# Reading a nanobody interface against a DUF3572 protein

Our target was a DUF3572 domain-containing protein from the bacterial family Erythrobacteraceae. The site was a largely helical surface with neighbouring loops, and the binder was a nanobody.

Target sequence: MGDKYSYEKAFTIPQPPDSRFEDNSLSAQTLALAAIGWLVGDAERAERYMAMTGLDPDALRNGLADDAVLASILEFLTNYEPDLIKAAEALATTPEEIVAAHQELAQ

Starting nanobody: EVQLVESGGGLVQPGGSLTLSCAASGFTVSTTPMAWYRQAPGKKRELVAFIQNIMEPSYMDSVKGRFTISRDNAKNSVYLQMNSLRAEDTAVYYCAAIGIPGRLESWGQGTLVTVSS

Folding the sequences together gives this model.
Amino acid sequence: MGDKYSYEKAFTIPQPPDSRFEDNSLSAQTLALAAIGWLVGDAERAERYMAMTGLDPDALRNGLADDAVLASILEFLTNYEPDLIKAAEALATTPEEIVAAHQELAQ
Amino acid sequence: EVQLVESGGGLVQPGGSLTLSCAASGFTVSTTPMAWYRQAPGKKRELVAFIQNIMEPSYMDSVKGRFTISRDNAKNSVYLQMNSLRAEDTAVYYCAAIGIPGRLESWGQGTLVTVSS
């Protein structure tokens, strides 16, 4: 994870005009959405995810507005440390942030 | 500097149509996951539509078949075509870019859509 001064506003999400509600949940949802491309970009990883969740590609695509589906994306990453580390690197974030985002969406 | 500027909102009657536009600068929309969100008064912001390169676009259930997200890479812009509008579609609509290197998400200022007689 880059430090704040080296990546000016790198992990500062611009506040929308009315973001008072569920700020942590919105950030967690966004992290799950950002992870989708990485997750499905490797065929073996995508197959493992589909096997874990029982979702096919259409069900995943149709569920991206659903917190349960988004949570399953982050759960998949947190269940296998090599994926978690690689995903965090690809998203320019930390494994800890992905774990925290999963916890946010799972409640 | 990354910027997203929404336009095209307005007042429309139920059953009508509206096209929202989102002009982006500072990054390339063709390689960036893009979304439309909306927020009605007193409600949380919700994902309306999501477009990226790996899969077909995604939509929330209540807008499927009525709304279409698209992009024009030459104009570096994203669109939301909204058909068969209903009163419950009334909200401020936001364009968002997701996962730009160094940024988890970037937002526009929003454009108001009012569906009313």

Numbering ran sequentially along each chain, without an antibody scheme. Each effect came from a computed assessment of a predicted complex, so neither structures nor outcomes were measured.

At the start, the nanobody's CDR3 loop lay against target T30, L31, L33 and A34. CDR2 reached from target L33, G37 and V40 across to L60, R61 and L64, while the framework covered target residues including P16, L26 and A65. Each mutant was built on the best design so far, the working design, and compared with it.

## 1. G99N

With G99N in CDR3, predicted binding improved. Glycine had only grazed target A34, whereas asparagine packed against it, and the binder shifted its position. A modest side chain may have filled a gap beside the helix. G99N entered the working design.

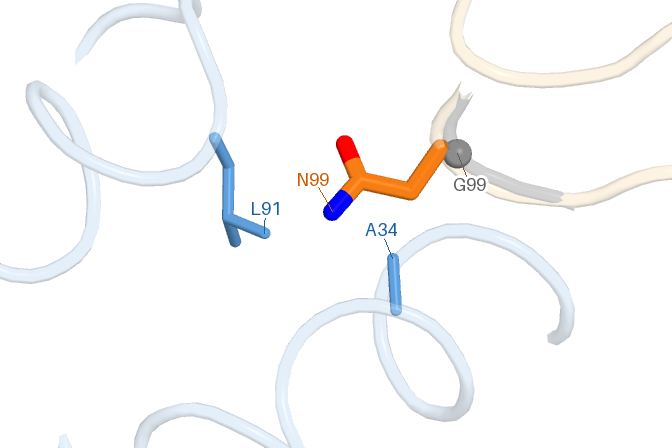
G99N is shown near target A34 and L91, with the old side chain gray, the new one orange and target residues blue. Here and below, any dashes link polar atoms that lie close in one sampled model; the text goes by what most predictions agree on, which may be fewer bonds.

## 2. E56P

E56P, in CDR2, was predicted to be harmful and was dropped. Proline rested against target R61 as glutamate had, but the binder moved, and its E105 lost a hydrogen bond to target S27. Removing a negative charge beside arginine, or stiffening the loop, could have been responsible.

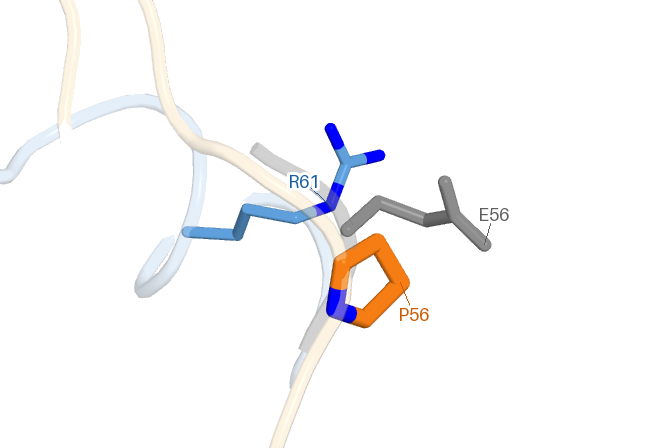
E56P is shown beside target R61.

## 3. N99M

Back in CDR3, N99M reduced predicted binding. Asparagine had sat against target A34, but methionine found no lasting partner, and the pose changed. The longer side chain perhaps did not fit the space that suited asparagine, so N99 stayed.

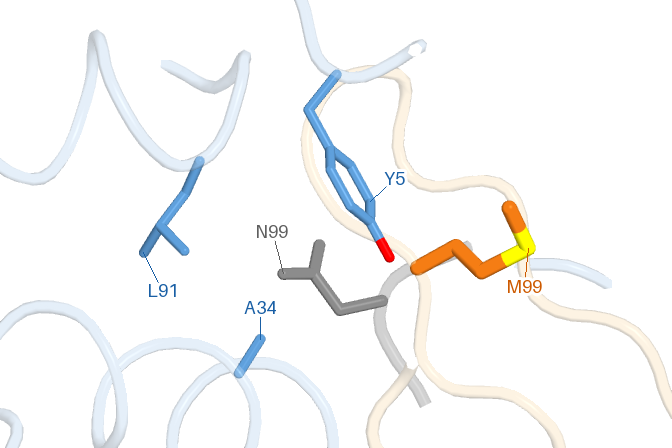
N99M appears with target Y5, A34 and L91.

## 4. G102W

Predicted binding also fell with the CDR3 mutation G102W. Neither residue touched the target consistently, yet the binder shifted: its N99 left target A34, and its E105 lost both the hydrogen bond to target S27 and packing against T30. The loop may have needed glycine's flexibility, and G102 was retained.

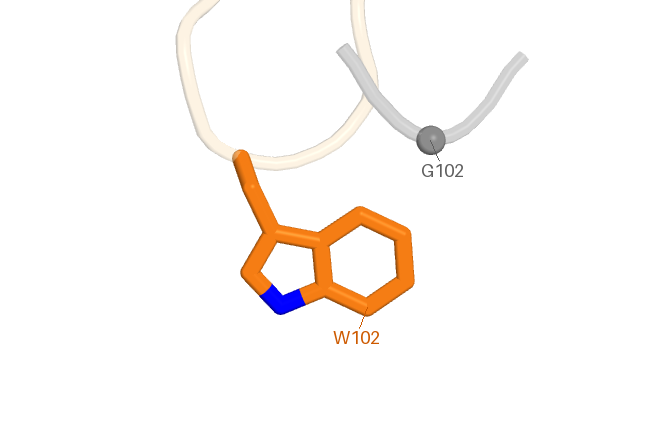
G102W is shown with the old binder laid onto the new pose and no target residue close enough to draw.

## 5. F50N and Y59S

Together, the CDR2 mutations F50N and Y59S sharply reduced predicted binding. Binder F50 had covered target L33 and L64, while Y59 only brushed target N62. The mutant could not be placed reliably and was discarded. Losing an aromatic ring against these leucines was plausibly costly, but the pair could not separate the two effects.

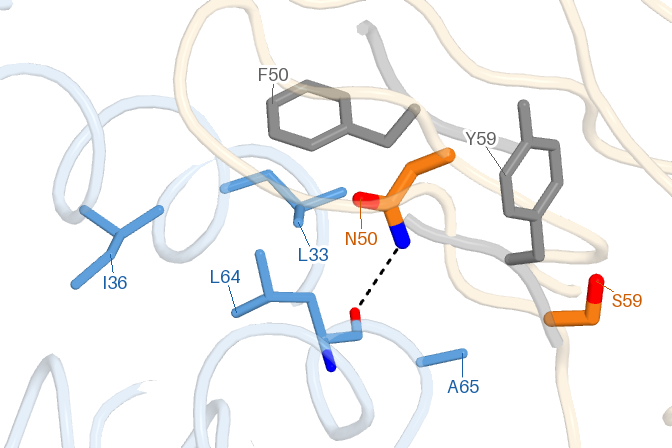
F50N and Y59S appear with target L33, I36, L64 and A65.

## 6. M55D

M55D, in CDR2, was predicted to be very harmful. In the working design, methionine lay against target R61; with aspartate, no dependable pose emerged. An acid near arginine might have looked attractive, but a short, charged group probably could not replace methionine's long, flexible packing surface. M55 remained.

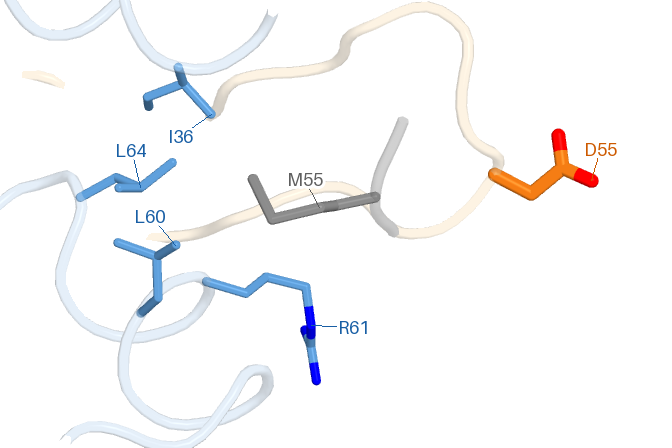
M55D is laid onto the earlier design's pose, near target I36, L60, R61 and L64.

## 7. S58R and I98F

Pairing S58R in CDR2 with I98F in CDR3 greatly reduced predicted binding. Serine had hydrogen-bonded to the backbone of target R61 and nestled against R61 and L64, while isoleucine had covered target T30, L33 and A34. The mutant's placement was uncertain. Either larger side chain could have crowded the interface, and neither was kept.

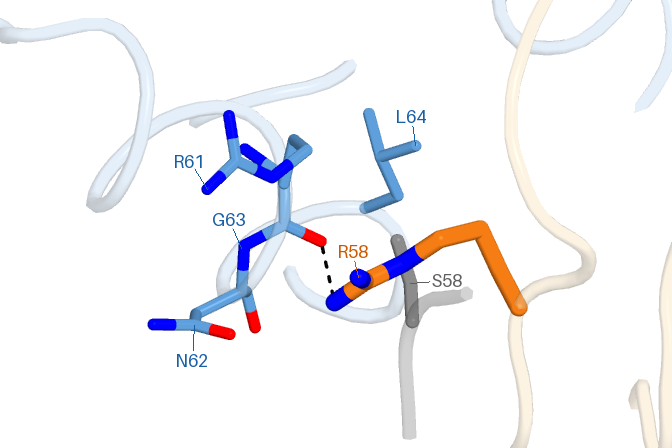
S58R appears with target R61, N62, G63 and L64.

## 8. E56F

Predicted binding dropped steeply with E56F in CDR2. Phenylalanine still met target R61, and binder W107 gained target P17, but binder L104 lost target T30 and E105 lost its hydrogen bond to target S27. As with proline, touching the arginine was not enough, suggesting that charge mattered. Glutamate stayed.

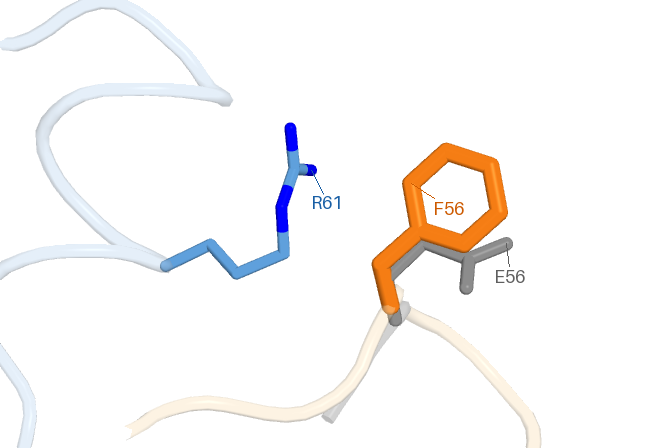
E56F is shown next to target R61.

## 9. I98P

The CDR3 mutation I98P was predicted to be severely harmful and was set aside. Isoleucine had fitted against target T30, L33 and A34, whereas proline gave no trustworthy complex. It probably offered too little hydrophobic surface, and it may also have distorted the loop's backbone.

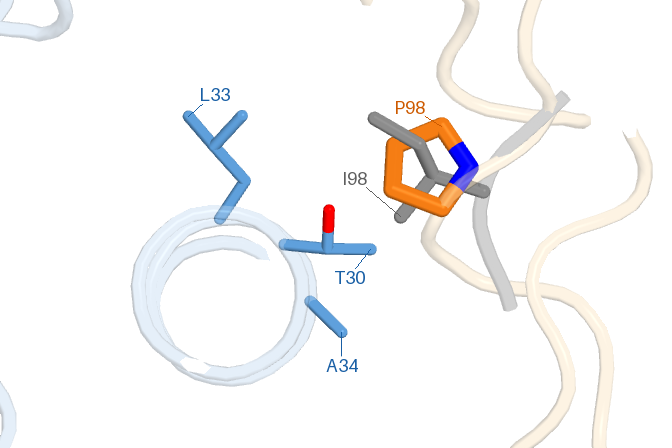
I98P appears with target T30, L33 and A34.

## 10. Y59S

On its own, Y59S in CDR2 strongly reduced predicted binding. Tyrosine had scarcely reached target N62, yet with serine the binder had no reliable placement. That slight contact did not explain the loss; perhaps the ring supported the nanobody's own structure. Y59 stayed, and because this mutation was so damaging alone, the effect of F50N remained unknown.

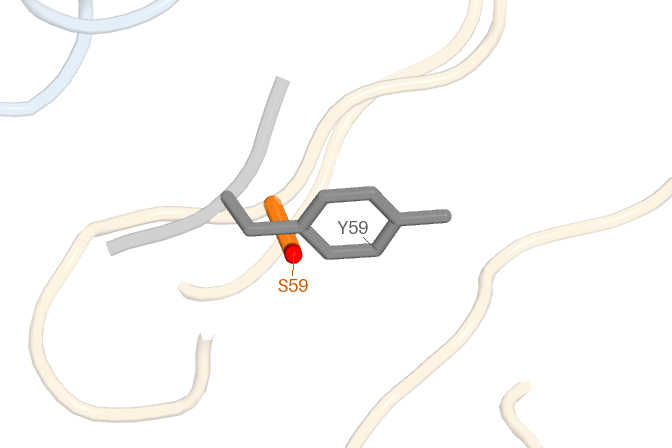
Y59S is laid onto the earlier design's pose, with no target residue near enough to draw.

## 11. Y59W

Y59W put a larger aromatic ring at the same position, and predicted binding was again much reduced. Tryptophan grazed target N62 just as tyrosine had. Elsewhere, binder M55 lost target R61, N99 lost target A34, and E105 lost its hydrogen bond to target S27. These scattered losses suggested an indirect, shape-specific role for tyrosine, which was kept.

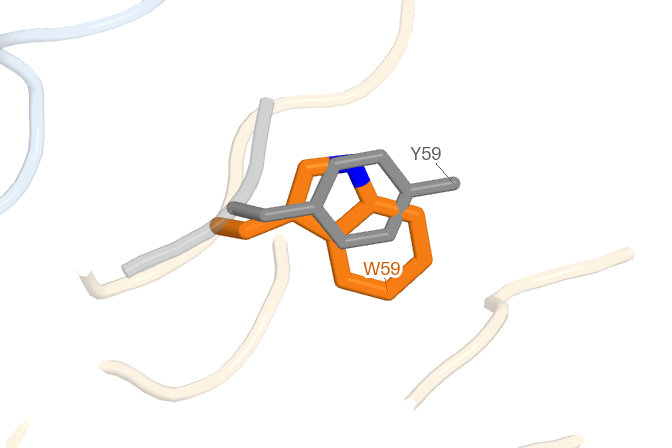
Y59W is shown with no target residue close enough to include.

## 12. M55I

M55I, in CDR2, was predicted to do substantial harm. Isoleucine packed against target R61 as methionine had, so the contacts offered no explanation. Taken with aspartate, it suggested that methionine's length and unbranched shape mattered beyond hydrophobicity alone. The working design did not change.

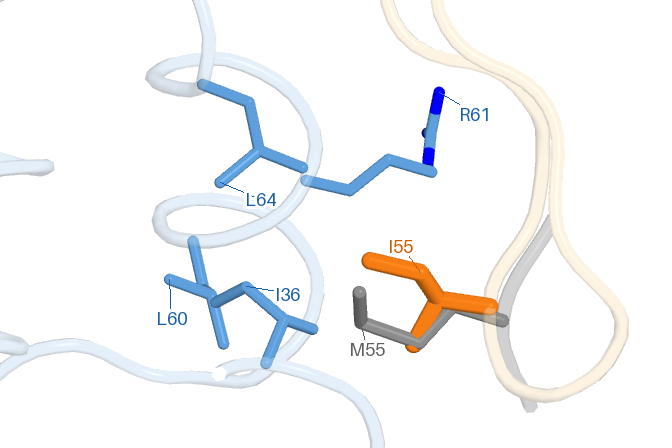
M55I appears with target I36, L60, R61 and L64.

## 13. L104I

L104I, in CDR3, was predicted to be helpful and was carried forward. Both isomers lay against target T30 and L31. The binder shifted, and its E105 lost the hydrogen bond to target S27, so that bond was apparently dispensable. Branching nearer the backbone may have suited the helix surface, although the contacts did not reveal why.

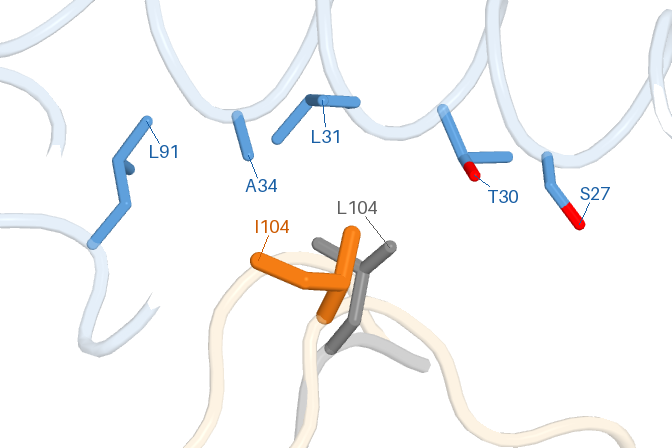
L104I is shown among target S27, T30, L31, A34 and L91.

## 14. I54V and E105A

Combining I54V in CDR2 with E105A in CDR3 improved predicted binding. Valine kept isoleucine's contacts with target G37 and V40. Alanine gave up glutamate's hydrogen bond to target T30 but still packed there, and in the adjusted pose binder I104 reached target A34. Smaller side chains may have allowed a closer fit. Both mutations joined the working design, though neither could be credited alone.

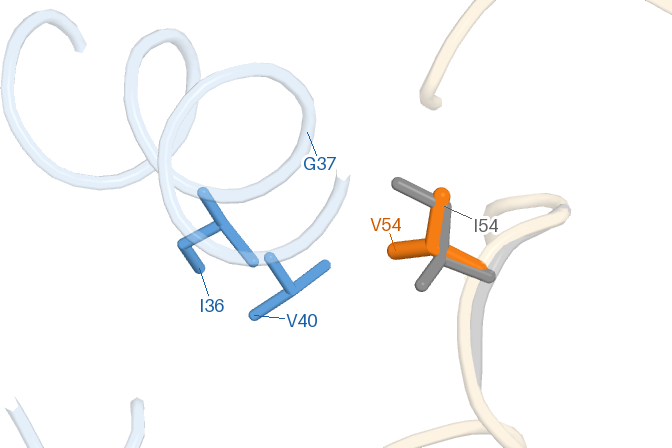
I54V appears with target I36, G37 and V40.

## 15. Q52G

A large reduction in predicted binding followed Q52G in CDR2. Glutamine had lightly touched target I36, G37 and L64, while glycine made no stable contact. As the pose moved, target V40 traded binder V54 for M55, binder L47 lost target L64, and I104 lost target A34. Glutamine may have acted as a spacer, and it was retained.

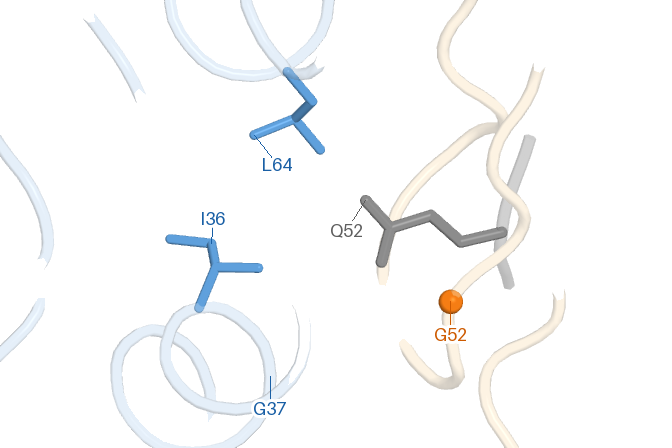
Q52G is shown with target I36, G37 and L64.

## 16. Q52W and E56K

The CDR2 pair Q52W and E56K was predicted to be highly harmful. Tryptophan packed against target G37 and V40, replacing glutamine's light touch, and the shifted binder brought I104 against target L91. Lysine still met target R61, but now placed like charges together. Repulsion, tryptophan's bulk or both could have outweighed the added packing, and neither mutation was kept.

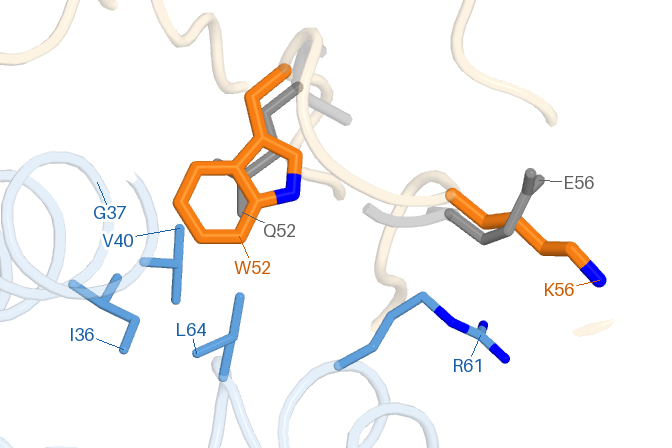
Q52W and E56K appear with target I36, G37, V40, R61 and L64.

## The final design and the target's preferences

The best design was mutant 14, carrying I54V, G99N, L104I and E105A. Its predicted binding was greatly improved over the start, and its interface was modelled with confidence.

Final sequence: EVQLVESGGGLVQPGGSLTLSCAASGFTVSTTPMAWYRQAPGKKRELVAFIQNVMEPSYMDSVKGRFTISRDNAKNSVYLQMNSLRAEDTAVYYCAAINIPGRIASWGQGTLVTVSS

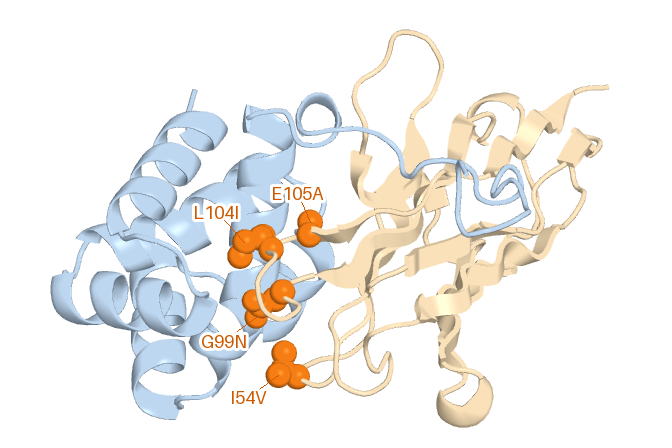
The whole final complex is shown with the target pale blue, the binder pale orange and side chains that differ from the start as orange spheres.

So what did this target want? Along target T30 to A34, the predictions favored compact CDR3 side chains: isoleucine at 98 and 104, and asparagine at 99. Alanine at binder 105 and valine at 54, the latter facing target G37 and V40, were favored as a pair.

Around target R61, they favored flexible methionine at binder 55 and acidic glutamate at 56, with P57 and S58 supplying hydrogen bonds. Binder L47 and F50 gave hydrophobic cover to target L33 and L64, and framework Y37, R45 and W107 met target L26, although none of these was varied alone.

The predictions disfavored proline at binder 56 or 98, a long side chain at 99, and loss of the negative charge at 56. They also favored preserving binder Q52, Y59 and G102, which hardly touched the target but appeared to help hold the interface in shape.